Researcher: What surface does this nanobody cover on its target, the molybdopterin synthase catalytic subunit from Thermoplasmatales?

The target is: MINTYVEITEKDINPLDLINRVRRPDAGAIVTFEGTVRNDSDGVRVTALYYEAYKEMAEMQIADLIDEAKKKYNILDAAVCHRIGLVGLTEDSVVISVSSAHRSSAFEACRYIIDTIKERVPIWKRDILENGNGSWH

The starting binder is: QVQLQESGGGLVQPGGSLRLSCAASGFTFSKYDMYWVRQAPEKGLEWVSTISYDGSKTYYKDSVKGRFTVSRDNAKNTLYLQMNSLKPEDAAQYYCATVLKDDDGRSYRGQGTQVTVSS

Computed backbone of the complex, before any changes:
Amino acid sequence: MINTYVEITEKDINPLDLINRVRRPDAGAIVTFEGTVRNDSDGVRVTALYYEAYKEMAEMQIADLIDEAKKKYNILDAAVCHRIGLVGLTEDSVVISVSSAHRSSAFEACRYIIDTIKERVPIWKRDILENGNGSWH
Amino acid sequence: QVQLQESGGGLVQPGGSLRLSCAASGFTFSKYDMYWVRQAPEKGLEWVSTISYDGSKTYYKDSVKGRFTVSRDNAKNTLYLQMNSLKPEDAAQYYCATVLKDDDGRSYRGQGTQVTVSS
């Protein structure tokens, strides 16, 4: 019954795909978050981010997180796609879409999902600096 | 400073059992998910198992599910991996790890403990 979509990929993310995966006749709201690559990290010029993950584990943990969010916030569907590998400036590193009957649940769940991914899921990033060096985050 | 120390490895026959331990210090162990990874010679790191900070959720790589059991004792700052029905493909250096990042931005892990499975 619960339609959960989780993907870890090297390919570009199309946010419309995630939006469409959570679209439902009984949903009055869809909230989408795009995490994009900025050209700055703590005052240092960044040209790209490089992401690494234990893919199988990250997928399982994110799927569980979505199930938790569904129960906690009474949402209808959620979809998460996170990139690994090299992600260039302005590109999406992560897209999250959440649908619910009314808007407050979708906002709360979307925020909960992204905050929890960043805090607990083993996806790491390394800044690619202007001179080609970087550090993992 | 974060420190992780694995122990309990050794030589076993196929079908045998080992219990790995990981002693943790230098951080609040009970606030962080912990995981086991392994590395066979000339291979990359392979994720094996994860346990949530409070022990309420466990995750396993398909190839070890049903044979391995991860657990933790937050009072003793210790992570465990019970390995049953060991197979030759399980032979590897086993490391415990956490999502905390070191100075290079990588997850902390210990020195590892060797598991060897041979007839």

Modeller: It covers helices bearing methionines and charged residues, along with neighbouring loops and strands that expose aromatic rings. Every structure and binding effect here is computed rather than measured. Numbering is sequential along each chain, not by an antibody scheme.

Researcher: Binder Arg106, in CDR3, rests against target Trp136. With p.Arg106Asn, does the binder hold on any differently?

Modeller: Not really; predicted binding is about the same, so the parent, our best design so far, stays. Asn106 has no lasting contact, and binder Tyr35 and Ser107 lose some aromatic packing. The arginine's contact appears dispensable.

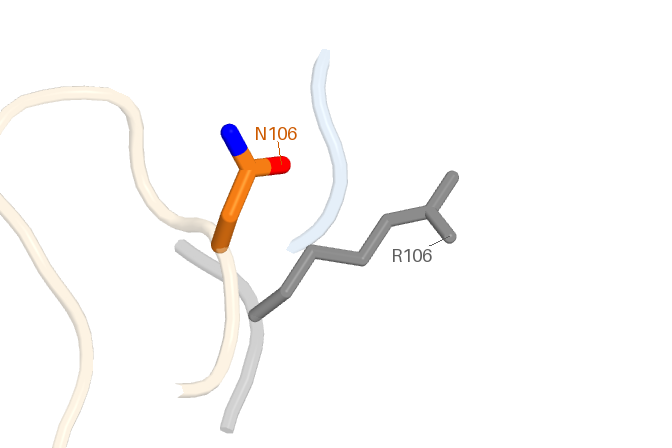
The p.Arg106Asn site, with the old binder laid onto the new pose, the old side chain gray and the new one orange; target residues, blue elsewhere, are too distant to draw. The close-ups each come from a single predicted structure, whose polar contacts are dashed; the discussion ignores those that don't recur across predictions.

Researcher: Binder Asp104, in CDR3, shares a backbone-to-backbone hydrogen bond with target Trp136. Which way does affinity move with p.Asp104Leu?

Modeller: It stays about level in the prediction, and the parent remains. Leu104 only grazes Trp136, suggesting that the hydrogen bond adds little.

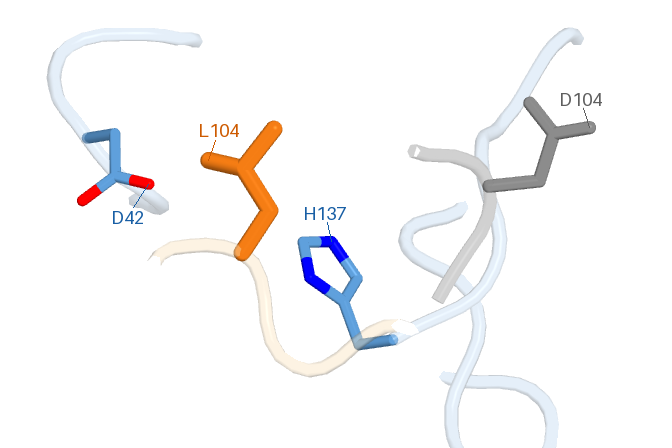
The p.Asp104Leu site near target Asp42 and His137, with the old binder laid onto the new pose.

Researcher: Binder Tyr59, in CDR2, lies against target Met60, Gln61 and Asp64, and hydrogen-bonds to Asp64. Claim: p.Tyr59Gln and the parent bind about equally. True or false?

Modeller: False; the mutant is predicted to bind far worse. It has no reliable pose to inspect, but glutamine probably cannot replace a broad ring lying along the helix.

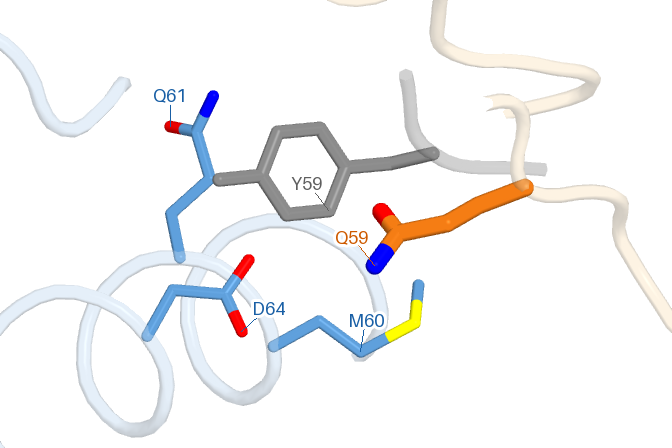
The p.Tyr59Gln site with target Met60, Gln61 and Asp64.

Researcher: Binder Ser52, in CDR2, just brushes target Arg120. Does p.Ser52Arg change the binder's hold?

Modeller: Yes, it is predicted to hold better, and becomes the parent. Arg52 forms salt bridges with target Asp64 and Glu68. Reaching this acidic pair seems to outweigh the like charge of nearby Arg120 and the loss of bridges from binder Asp33 to Arg120 and binder Lys57 to Glu68.

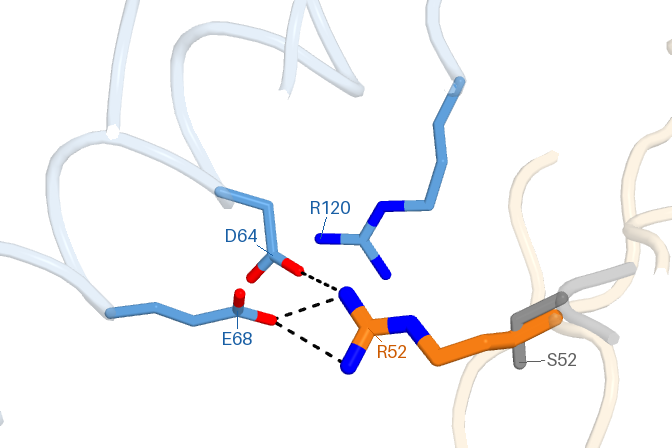
The p.Ser52Arg site with target Asp64, Glu68 and Arg120.

Researcher: In CDR3, binder Val99 skims target Glu119 and Arg120, while binder Ser107 leans on target Trp124. Where does affinity go with p.Val99Ile/p.Ser107Gly?

Modeller: Downward, as computed. Ile99 meets target Arg120 and Pro122, but Gly107 hardly reaches Trp124. Binder Leu45 replaces Tyr35 against target Tyr54, and binder Arg52 loses its bridge to target Asp64. Either substitution could be responsible.

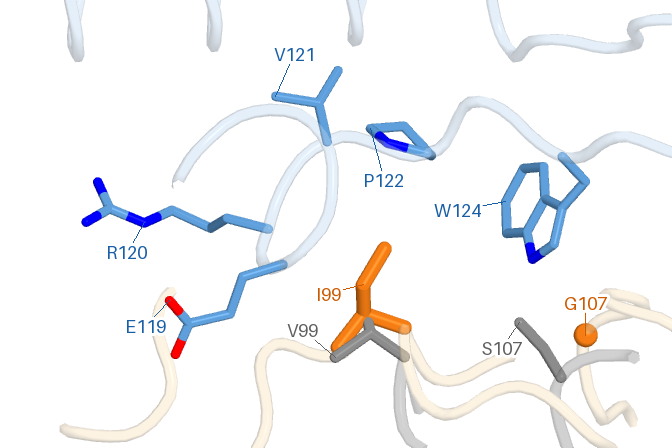
The p.Val99Ile/p.Ser107Gly sites with target Glu119, Arg120, Val121, Pro122 and Trp124.

Researcher: Take binder Val99 alone, with those same faint contacts. True or false: p.Val99Phe binds about as well as the parent?

Modeller: False; modelled binding is worse. Phe99 lies against target Pro122 and Trp124. Binder Tyr35 gains contacts with Pro122 and the target's Arg120 backbone, but again yields target Tyr54 to binder Leu45. That rearrangement may cost more than the ring adds.

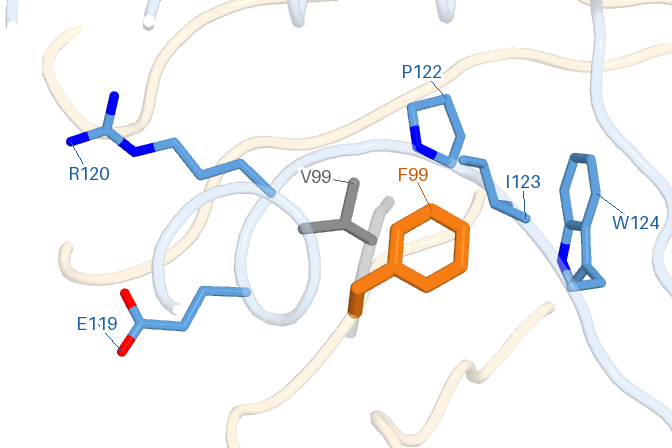
The p.Val99Phe site with target Glu119, Arg120, Pro122, Ile123 and Trp124.

Researcher: Binder Arg52 bridges to target Asp64 and Glu68. In CDR3, Lys101 touches target Trp124 and His137, hydrogen-bonding to the latter's backbone. Does p.Arg52Tyr/p.Lys101Leu hold on differently?

Modeller: Not appreciably in the prediction, so the parent stays. Leu101 keeps the Trp124 contact, binder Tyr52 and Tyr53 settle against target Arg120, and binder Asp33 and Lys57 recover their lost bridges. These gains may offset the losses.

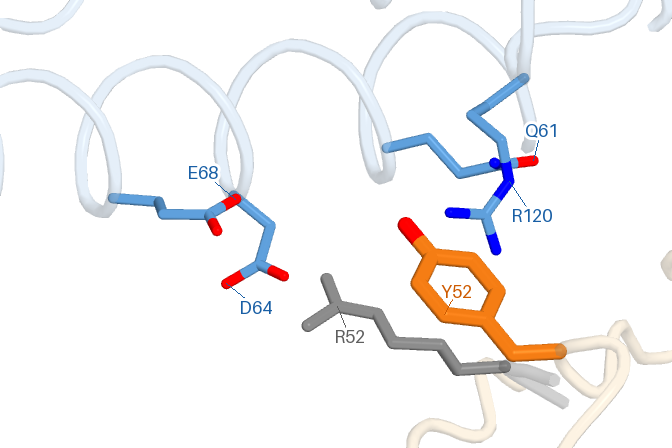
The p.Arg52Tyr site with target Gln61, Asp64, Glu68 and Arg120.

Researcher: Binder Tyr59 still spans target Met60, Gln61 and Asp64. Which direction does affinity take with p.Tyr59Arg?

Modeller: Predicted affinity falls steeply, and no trustworthy pose emerges. Arginine could in principle pair with Asp64, so this result and the glutamine one suggest that the site favors tyrosine's ring.

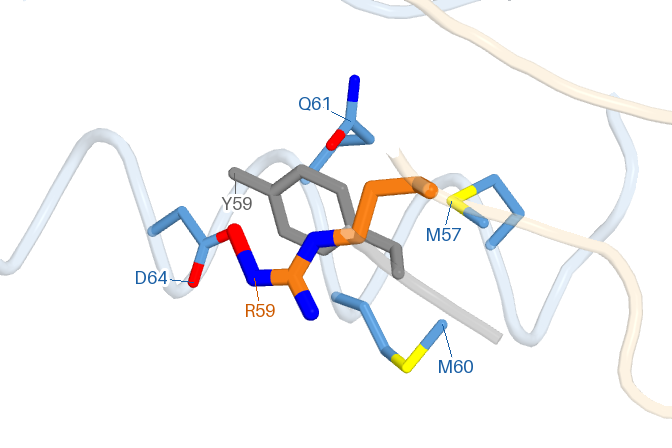
The p.Tyr59Arg site with target Met57, Met60, Gln61 and Asp64.

Researcher: Binder Lys57, in CDR2, forms a salt bridge with target Asp64. Claim: p.Lys57Tyr matches the parent. True or false?

Modeller: False; expected binding is far worse, with the binder's placement uncertain. Losing a positive charge beside the acidic patch is a plausible cause, as is the ring's bulk.

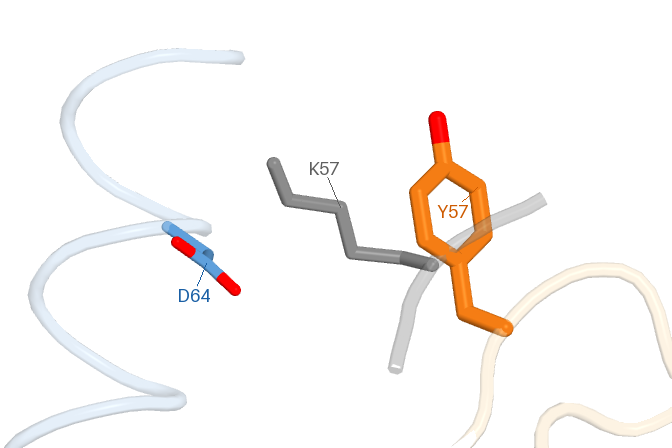
The p.Lys57Tyr site with target Asp64.

Researcher: Binder Ser107 sits against target Trp124. If we swap in p.Ser107Glu, does the hold change?

Modeller: Yes, the predicted hold improves, making this the parent. Glu107 lies against both Trp124 and target Tyr54, hydrogen-bonding to the tyrosine, while binder Asp33 regains its bridge to target Arg120. The longer side chain probably helps by spanning both rings while accepting a hydrogen bond.

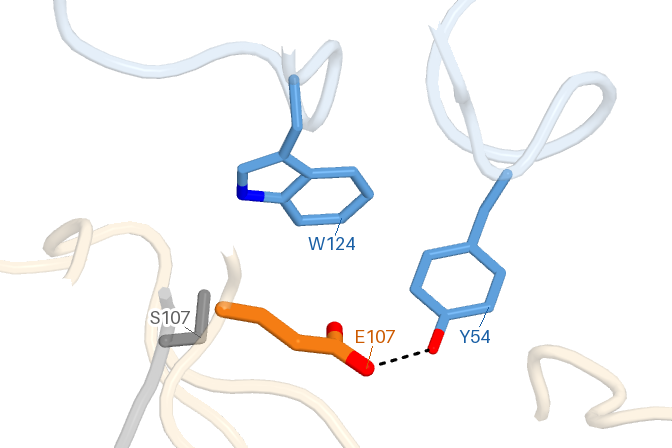
The p.Ser107Glu site with target Tyr54 and Trp124.

Researcher: With binder Glu107 engaging those two rings, which way does p.Glu107Arg move affinity?

Modeller: Sharply downward, by prediction. Arg107 keeps target Trp124 and bridges to target Glu52, but both it and binder Tyr35 lose target Tyr54. The new charge pair apparently cannot compensate.

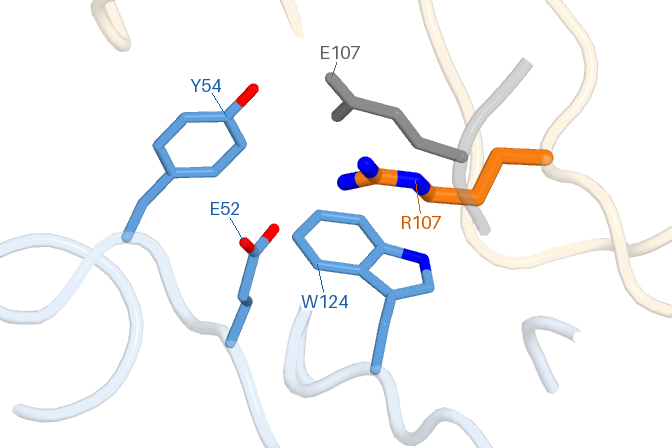
The p.Glu107Arg site with target Glu52, Tyr54 and Trp124.

Researcher: Binder Tyr35, in CDR1, contacts target Tyr54 and Met57. True or false: p.Tyr35Leu leaves binding about equal?

Modeller: False; computed binding is worse. Leu35 keeps both partners, binder Val99 gains target Pro122, and binder Asp33 loses its bridge. These contacts do not clearly explain the decline.

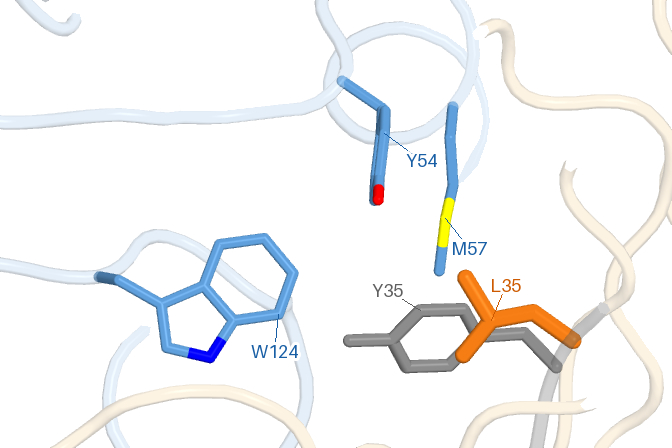
The p.Tyr35Leu site with target Tyr54, Met57 and Trp124.

Researcher: Binder Gly105, in CDR3, scarcely reaches target Trp124. Does p.Gly105Ile alter the hold?

Modeller: Not really, as modelled, so the parent stands. Ile105 and binder Val99 gain packing around Trp124. However, binder Lys101 trades that ring for a hydrogen bond to target Val121's backbone, and binder Asp33 loses its bridge. The changes may cancel.

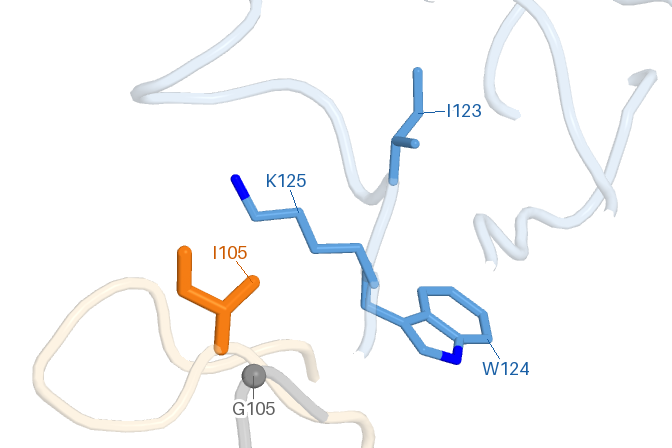
The p.Gly105Ile site with target Ile123, Trp124 and Lys125.

Researcher: Binder Val99 now rests on target Arg120, while Asp103, also in CDR3, has no stable target contact. Where does affinity move with p.Val99Phe/p.Asp103Gly?

Modeller: Upward in the prediction, and this becomes the parent. Phe99 meets target Pro122 and Trp124, while Gly103 makes no lasting contact. Binder Lys101 exchanges Trp124 for target Glu119, and binder Asp33 loses its bridge. Phe99 alone is unfavorable in an earlier parent, so glycine's flexibility or the presence of binder Glu107 may accommodate it. Neither substitution can take sole credit.

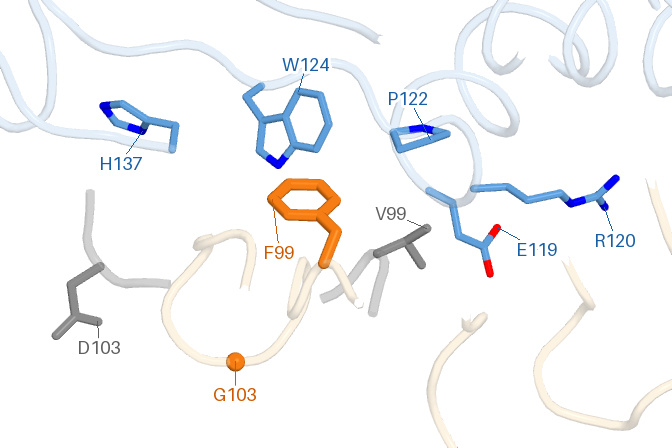
The p.Val99Phe/p.Asp103Gly sites with target Glu119, Arg120, Pro122, Trp124 and His137.

Researcher: Binder Glu107 still touches target Tyr54 and Trp124, hydrogen-bonding to the former. Claim: p.Glu107His binds like the parent. True or false?

Modeller: False; predicted binding is far worse. His107 keeps the hydrogen bond but loses packing against both rings, although binder Tyr35 and Tyr59 gain contacts. The bond alone seems insufficient without glutamate's shape or charge.

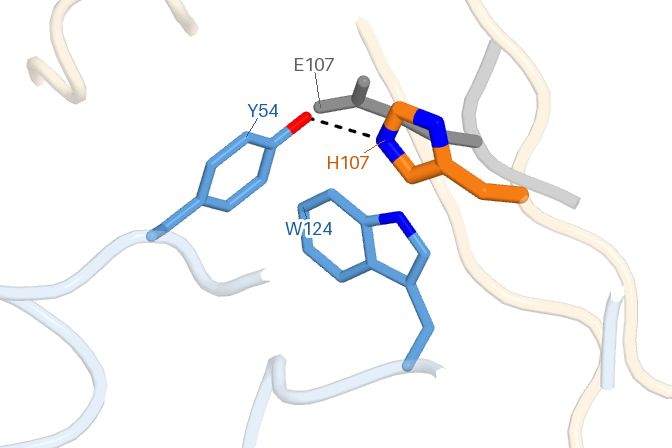
The p.Glu107His site with target Tyr54 and Trp124.

Researcher: Which design is best overall?

Modeller: The one carrying p.Ser52Arg/p.Val99Phe/p.Asp103Gly/p.Ser107Glu. It is predicted to bind far better than the start, with a confidently modelled interface.

Its sequence is: QVQLQESGGGLVQPGGSLRLSCAASGFTFSKYDMYWVRQAPEKGLEWVSTIRYDGSKTYYKDSVKGRFTVSRDNAKNTLYLQMNSLKPEDAAQYYCATFLKDGDGREYRGQGTQVTVSS

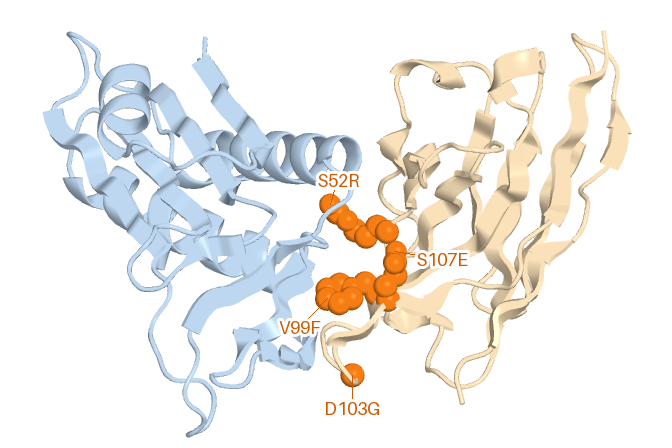
The final complex, with the target pale blue, the binder pale orange and side chains that differ from the start as orange spheres.

Researcher: What does this target want from a binder?

Modeller: The predictions favor positive side chains at binder positions 52 and 57, facing the target's Asp64 and Glu68 patch, though Tyr52 paired with Leu101 does comparably. They favor tyrosines at binder 59, along the helix, and 35, against target Tyr54 and Met57. Binder Glu107 suits the target's Tyr54 and Trp124, and binder Phe99 suits target Pro122 and Trp124 when accompanied by Gly103 and Glu107.

The binder's framework residues Val37, Trp47, Lys61 and Asp62 cover the area around target Tyr54 and Glu56, and binder Lys101 hydrogen-bonds to the target backbone, but no mutant isolates their contributions.

The predictions argue against glutamine or arginine at binder 59, tyrosine at 57, leucine at 35, and arginine or histidine at 107. Extra hydrophobic contact in CDR3 is not enough by itself to improve predicted binding.